# Fitting an antibody to the helical surface of CsbD

The antibody Fv studied here covers a largely helical surface of general stress protein CsbD from Methylobacterium, where a strip of nonpolar side chains runs between charged and polar ones.

Target: MSSTTDKIKGLANEAVGNVKQGIGNVTDNDKLKAEGKAQELKGETQKTVGDAKDGVKNAADTVKSKL

Starting Fv: VH: EVTLKESGPALVKPTQTLTLTCTFSGFPFNSKYIAIGWIRQPPGKALEWLANIYSIGLIAYNPSLKNRLTISKDTSKNQVVLTMTNMDPVDTATYYCARLSGVAFNVWGQGTMVTVSS VL: DIQMTQSPSSLSASVGDRVTITCLASEDIYDILAWYQQKPGKAPKLLIYAASILQSGVPSRFSGSGSGTDYTLTISSLQPEDFATYYCQQGDDAHVTFGGGTKVEIK

Modelled complex:
């Protein structure tokens, strides 16, 4: 899975997670709030994986350019 | 009021390159959750997603068409451009641009019909 | 890639009937699912996003349900203006996929 794909999946999960938290807050639904928070964190984790893949590639490219 | 409008040729010959422009207004194109997407629909057939470009520059293409598609944006003109190479009569369809907000296309253009014929 | 299997492909129903349309995803899509209505000659219109959240301005007779791989659109009491084709759409895997559509004809 590419870093771009990980980041886009992360945005989608963050977006749904944020919506669930918003509705949960307005309706006082603790289960929906918790579900939304978990999905938001899943999205943040997926974005972090994408960023980390970019960091590894950039470091490898830098090493290659110095050889 | 949020609006999107597609523009481009109504008739394209086989093997030519199609260029479509989506001109949008009424919202800032600056949220990481906002993208402009292209979706097509052959007459009498289902919707088929082509590509998305996010305000933050992330791009996704339909994998079956990715070798034929290029999407770009010009934020200063409120425009997104789709280019599709090597057009064929099976690509005859109505082409829509739409705003993705989070995970759903909540505003659509009216669509533009593109006919691919000799 | 995530496949979306939408069923039925078409149906006929009377005004007042309860109508149910289903979409099956090939893998879990975590409620990253939307439903659209399209009338002949018009662009699609968003009905439901995040599997169950009704879009502003959409009549309350429309509802979305399901989780995981199985999702359902329900029209609780079919109206004449509901004659249209309905599509589901997933956005989980970065590559948007639409279902094949369900044409609803009023008998």
């Amino acid at each position: 899975m590419s870093s771009t794909t990980d980041k886009i999946k992360g945005l989608a999960n963050e977006a749904v997670g944020n919506v669930k938290q918003g509705i949960g807050n307005v309706t006082d639904n603790d289960k929906l709030k918790a579900e939304g928070k978990a999905q938001e964190l899943k999205g943040e984790t997926q974005k972090t994986v994408g960023d980390a893949k970019d960091g590894v590639k950039n470091a490898a490219d830098t090493v290659k350019s110095k050889l | 009021e949020v609006t999107l409008k597609e523009s481009g040729p109504a008739l394209v010959k086989p093997t030519q390159t199609l260029t479509l422009t989506c001109t949008f207004s009424g919202f800032p194109f600056n949220s990481k959750y906002i993208a402009i997407g292209w979706i097509r629909q052959p007459p009498g057939k289902a919707l088929e997603w082509l590509a998305n470009i996010y305000s933050i520059g992330l791009i996704a293409y339909n994998p079956s068409l990715k070798n034929r598609l290029t999407i770009s944006k010009d934020t200063s003109k409120n425009q997104v451009v789709l280019t599709m190479t090597n057009m064929d009569p099976v690509d005859t369809a109505t082409y829509y641009c739409a705003r993705l907000s989070g995970v759903a296309f909540n505003v659509w253009g009216q669509g533009t019909m593109v006919t691919v014929s000799s | 890639d995530i496949q979306m299997t939408q069923s039925p492909s078409s149906l006929s129903a009377s005004v007042g009937d309860r109508v149910t349309i289903t979409c099956l995803a090939s893998e879990d899509i975590y409620d990253i699912l939307a439903w659209y209505q399209q009338k002949p000659g018009k662009a699609p219109k968003l009905l439901i996003y995040a599997a169950s959240i009704l879009q502003s301005g959409v009549p309350s007779r429309f509802s979305g349900s399901g989780s995981g791989t199985d999702y359902t659109l329900t029209i609780s009491s079919l109206q004449p203006e509901d004659f249209a084709t309905y599509y589901c759409q997933q956005g989980d895997d970065a590559h948007v996929t639409f279902g094949g559509g369900t044409k609803v004809e009023i008998k």

Numbering is sequential along each chain, not by an antibody scheme. The target's strip comprises Ile8, Leu11, Ala12, Ala15, Val16 and Val19. All structures and binding changes here are computational predictions, not observations. Each trial alters the parent, the best design so far, and only improvements are carried forward.

## Heavy-chain V103T

Problem: What does a hydroxyl do in CDR-H3, with heavy-chain V103T?

Solution: Predicted affinity is about the same. Valine rests against target Ala12 and Val16, while the similarly sized but more polar threonine keeps only Ala12. This Val16 contact seems dispensable.

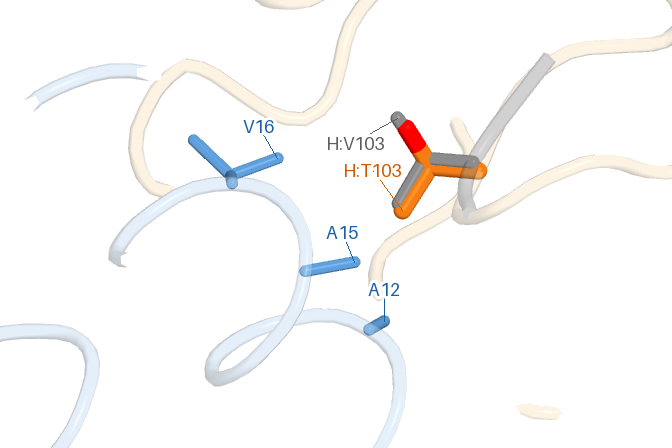
Heavy-chain V103T, old side chain gray and new orange, with target Ala12, Ala15 and Val16 in blue. Dashes in these pictures mark polar contacts in a single prediction; the description keeps to bonds found in a majority of the models.

## Heavy-chain Y54K and G102M, light-chain I32N

Problem: How do heavy-chain Y54K and G102M fare with light-chain I32N?

Solution: Predicted binding is weaker. Heavy-chain Lys54 still meets target Ile8 and Leu11, and Met102 settles against target Ala15. Light-chain Asn32 keeps target Val16 but loses Ala12 and Asn13. Several neighboring nonpolar contacts also disappear, although light-chain Asp92 gains a salt bridge to target Lys9. Poorer coverage of the strip may be responsible, but no single change is isolated.

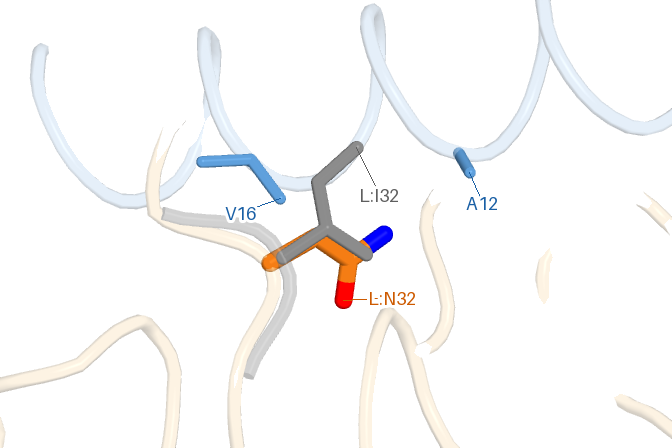
Light-chain I32N with target Ala12 and Val16, the old binder overlaid on the new pose.

## Heavy-chain K32E

Problem: What follows when heavy-chain K32E reverses a charge in CDR-H1?

Solution: Computed binding goes up, and this becomes the parent. Lysine pairs with target Glu14, whereas glutamate pairs with target Lys47; both lean on target Leu11. The new salt bridge apparently outweighs both the like charge of nearby Glu14 and a lost contact between heavy-chain Tyr33 and target Ala15.

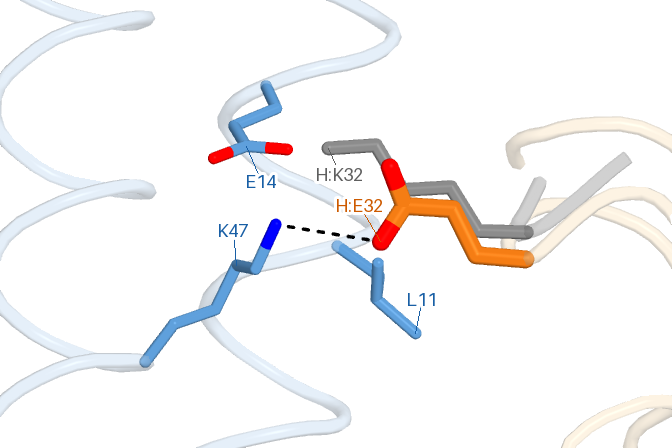
Heavy-chain K32E with target Leu11, Glu14 and Lys47.

## Light-chain G91L

Problem: What if light-chain G91L adds a side chain in CDR-L3?

Solution: The change is computed to be favorable and joins the parent. Like glycine, leucine only grazes target Ala12, and light-chain Ile32 loses target Val16. The contacts do not explain the gain.

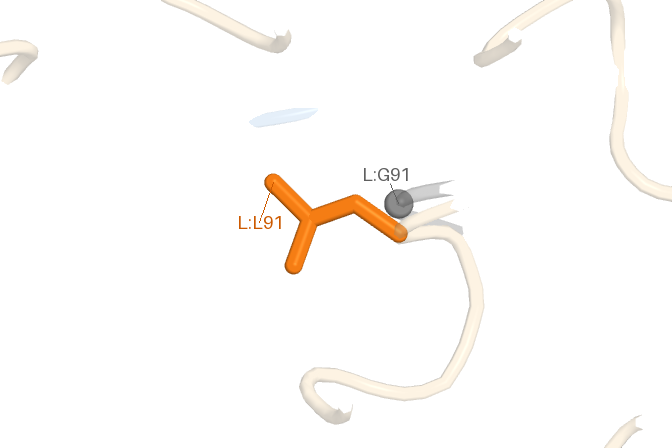
Light-chain G91L, with no target residue near enough to draw.

## Heavy-chain Y33H and G102A, light-chain Y30S

Problem: What comes of combining heavy-chain Y33H and G102A with light-chain Y30S?

Solution: Computed binding holds level, so the parent stays. Heavy-chain His33 keeps target Leu11 but gives up tyrosine's packing and hydrogen bond with Glu14. Heavy-chain Ala102 hardly reaches target Ala15, and light-chain Tyr49 loses target Val19. Light-chain Ser30 preserves the backbone hydrogen bond to target Gln39, which needs no aromatic ring.

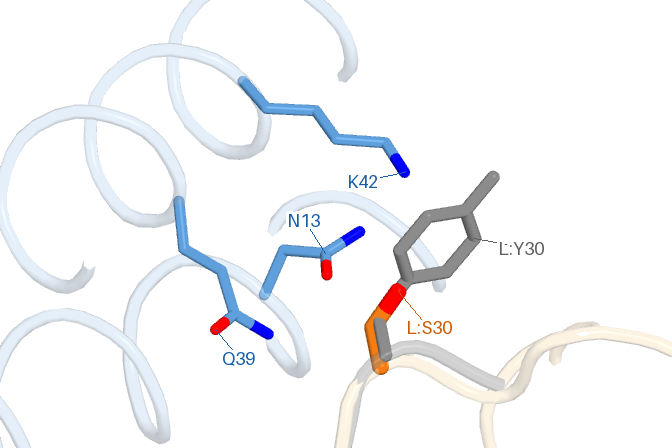
Light-chain Y30S with target Asn13, Gln39 and Lys42.

## Heavy-chain Y33H and V103I, light-chain Y30S

Problem: And if heavy-chain Y33H and light-chain Y30S come with heavy-chain V103I instead?

Solution: Predicted affinity is higher, and all three enter the parent. Heavy-chain His33 trades target Glu14 for Ala15 while keeping Leu11, and the larger Ile103 still covers target Ala12 and Val16. Light-chain Ser30 holds target Gln39, and light-chain Ile32 regains target Val16. Comparison with the previous trial suggests that isoleucine fits more snugly, though G102A is also absent here.

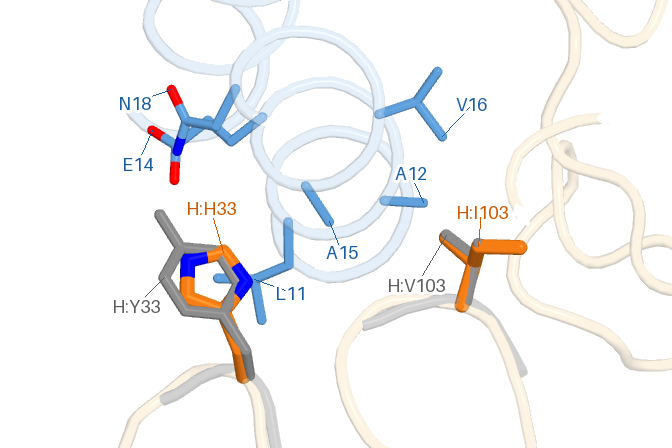
Heavy-chain Y33H and V103I with target Leu11, Ala12, Glu14, Ala15 and Val16.

## Heavy-chain H33E

Problem: How does an acid fare in CDR-H1, with heavy-chain H33E?

Solution: Predicted binding scarcely moves. Histidine's contacts with target Leu11 and Ala15 vanish, and glutamate finds no lasting partner, so that packing probably contributes little.

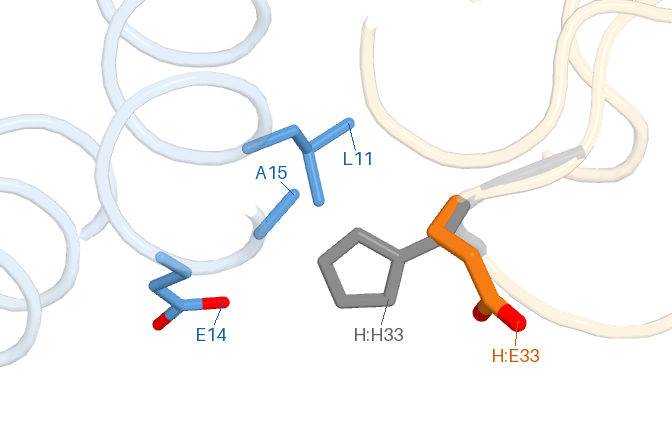
Heavy-chain H33E with target Leu11, Glu14 and Ala15.

## Heavy-chain I59M

Problem: Does a more flexible side chain in CDR-H2, from heavy-chain I59M, matter?

Solution: The change is computed to be neutral. Either residue merely brushes target Thr4 and Ile8, which suggests a peripheral position.

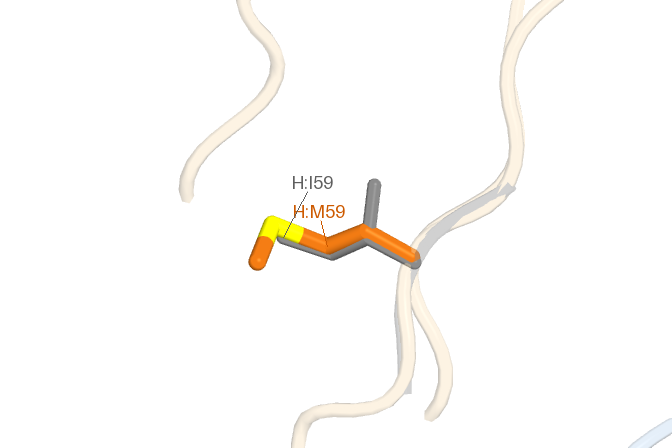
Heavy-chain I59M, with no target residue in drawing range.

## Heavy-chain H33F and Y54I, light-chain D31E

Problem: What happens with heavy-chain H33F and Y54I plus light-chain D31E?

Solution: Predicted affinity is far lower. In the parent, these positions cover target Ile8, Leu11 and Ala15 and form a salt bridge to Lys20. The variant cannot be placed reliably, so its contacts are unknown. Losing the broad ring of heavy-chain Tyr54 is one possible cause.

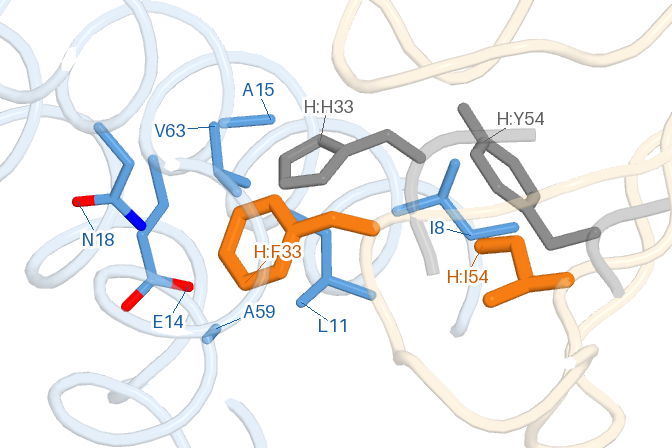
Heavy-chain H33F and Y54I with target Ile8, Leu11, Glu14 and Ala15.

## Light-chain Y49I

Problem: What does light-chain Y49I do in the framework?

Solution: It roughly ties with the parent by the score. Tyrosine lies against target Val19, which the shorter isoleucine only skims, so this contact appears optional.

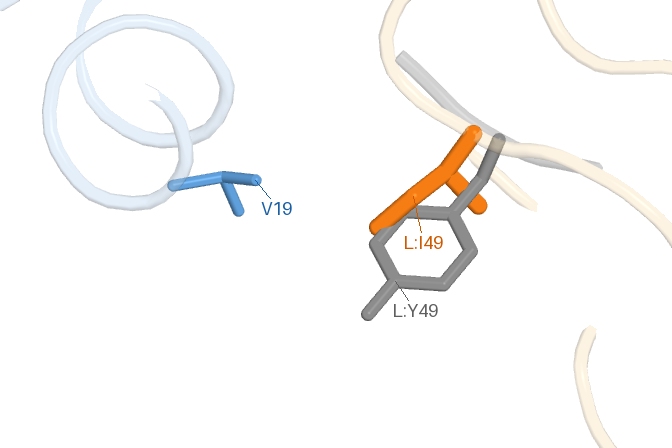
Light-chain Y49I with target Val19.

## Heavy-chain A60V, light-chain Y49V and L91I

Problem: How do the branched side chains of heavy-chain A60V and light-chain Y49V and L91I fare?

Solution: Computed binding goes down. Heavy-chain Val60 gains packing against target Ile8, light-chain Val49 loses target Val19, and light-chain Ile91 stays at the fringe of target Ala12. Branching next to the backbone may be hard to accommodate, but the cause is unresolved.

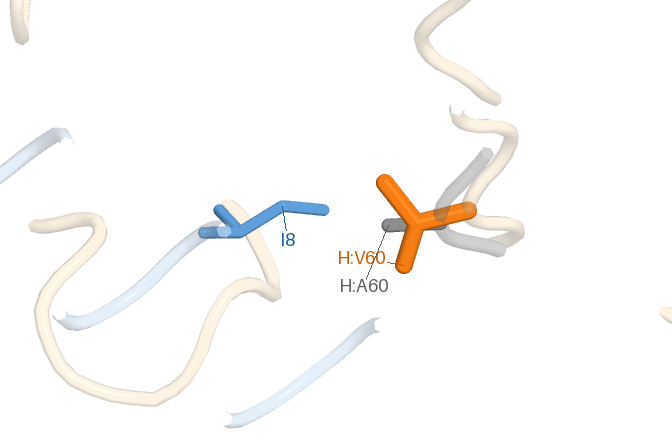
Heavy-chain A60V with target Ile8.

## Heavy-chain L58I, light-chain L91H and D93E

Problem: What results from heavy-chain L58I with light-chain L91H and D93E?

Solution: Predicted binding is much weaker. Heavy-chain Ile58 keeps target Lys7 and Ile8 but loses Thr4. Both light-chain positions have only glancing contacts before and after. Such small shifts hardly explain the drop; polar histidine might unsettle CDR-L3.

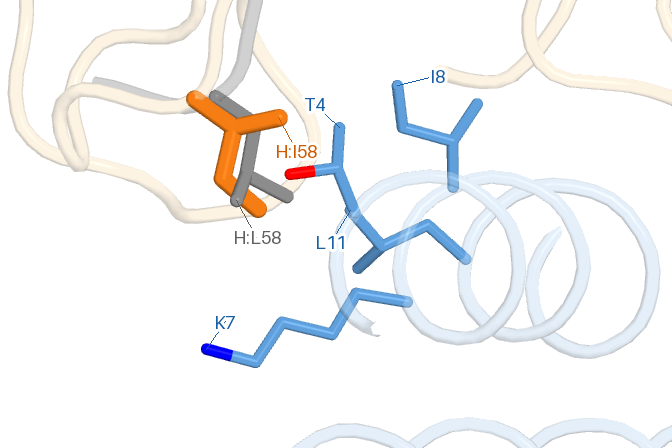
Heavy-chain L58I with target Thr4, Lys7, Ile8 and Leu11.

## Light-chain D31E, I53V and A94H

Problem: What if light-chain D31E, I53V and A94H alter all three loops of that chain?

Solution: Predicted affinity is essentially unchanged. Glu31, like aspartate, pairs with target Lys20 near the like charge of target Glu35. Val53 keeps target Ile23 but loses Val19, which light-chain Ala50 picks up. His94 adds a hydrogen bond to target Thr5. Gains and losses may cancel.

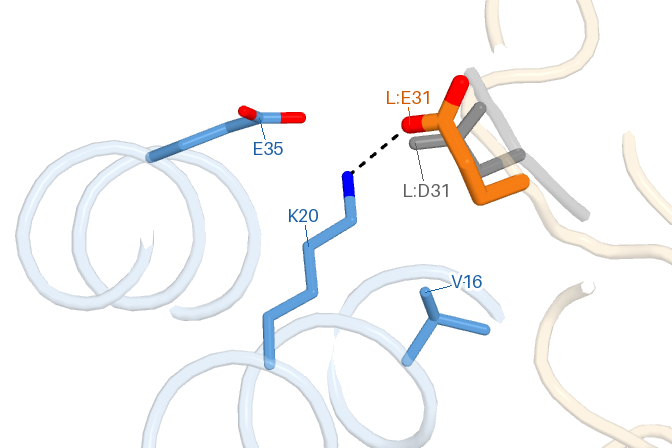
Light-chain D31E with target Val16, Lys20 and Glu35.

## Heavy-chain I103T

Problem: How does heavy-chain I103T, smaller and more polar, suit this parent?

Solution: Computed binding stays about level. Threonine again keeps target Ala12 and loses Val16, which cautions against crediting isoleucine alone for the earlier gain.

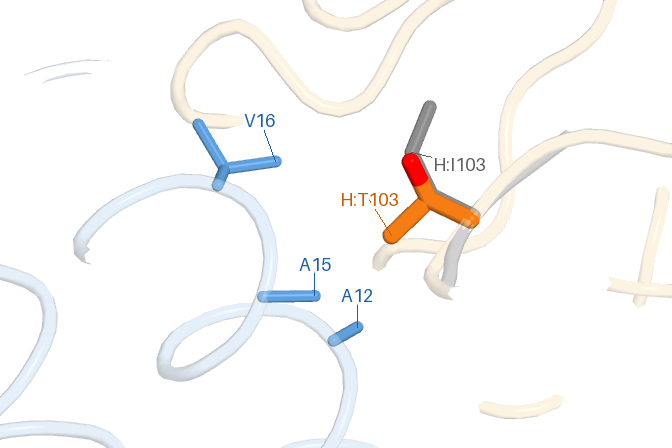
Heavy-chain I103T with target Ala12, Ala15 and Val16.

## Light-chain S30N

Problem: What does an amide bring to CDR-L1, with light-chain S30N?

Solution: Predicted binding is much the same. The hydrogen bond to target Gln39 persists, as expected of a backbone interaction, although light-chain Ile32 loses target Val16.

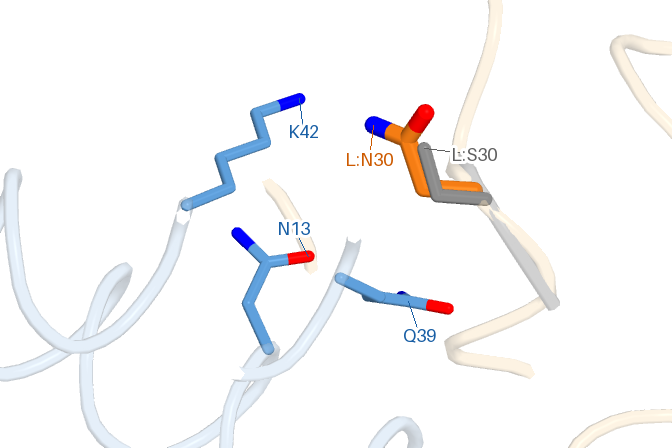
Light-chain S30N with target Asn13, Gln39 and Lys42.

## What CsbD wants from a binder

The best design carries heavy-chain K32E, Y33H and V103I with light-chain Y30S and G91L. Its predicted binding is far stronger than the starting design's, and its interface is modelled with confidence.

Final Fv: VH: EVTLKESGPALVKPTQTLTLTCTFSGFPFNSEHIAIGWIRQPPGKALEWLANIYSIGLIAYNPSLKNRLTISKDTSKNQVVLTMTNMDPVDTATYYCARLSGIAFNVWGQGTMVTVSS VL: DIQMTQSPSSLSASVGDRVTITCLASEDISDILAWYQQKPGKAPKLLIYAASILQSGVPSRFSGSGSGTDYTLTISSLQPEDFATYYCQQLDDAHVTFGGGTKVEIK

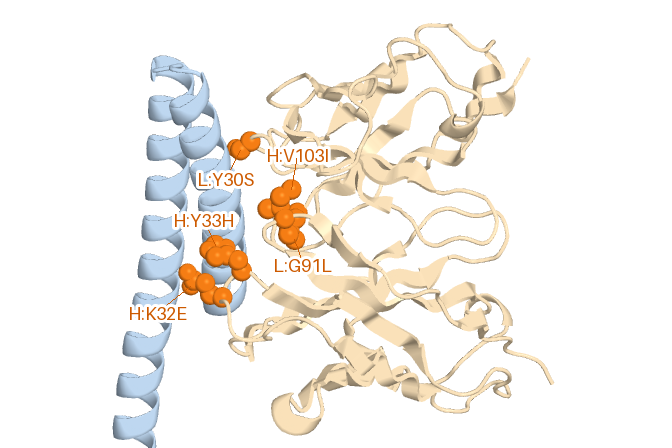
The final complex, target pale blue and binder pale orange, with changed side chains as orange spheres.

The predictions favor nonpolar cover for the strip: heavy-chain Tyr54 and Leu58 around target Ile8, and heavy-chain Ile103 and light-chain Ile32 over target Ala12 and Val16. At the edges, acids at heavy-chain 32 and light-chain 31 pair with target Lys47 and Lys20. Heavy-chain Glu32 and light-chain Leu91 each help as single changes. Heavy-chain 33 and 103 and light-chain 30 tolerate several side chains.

The predictions argue for caution in replacing heavy-chain Tyr54 or Leu58, or light-chain Ile32 or Leu91, although each of these warnings comes from combined changes.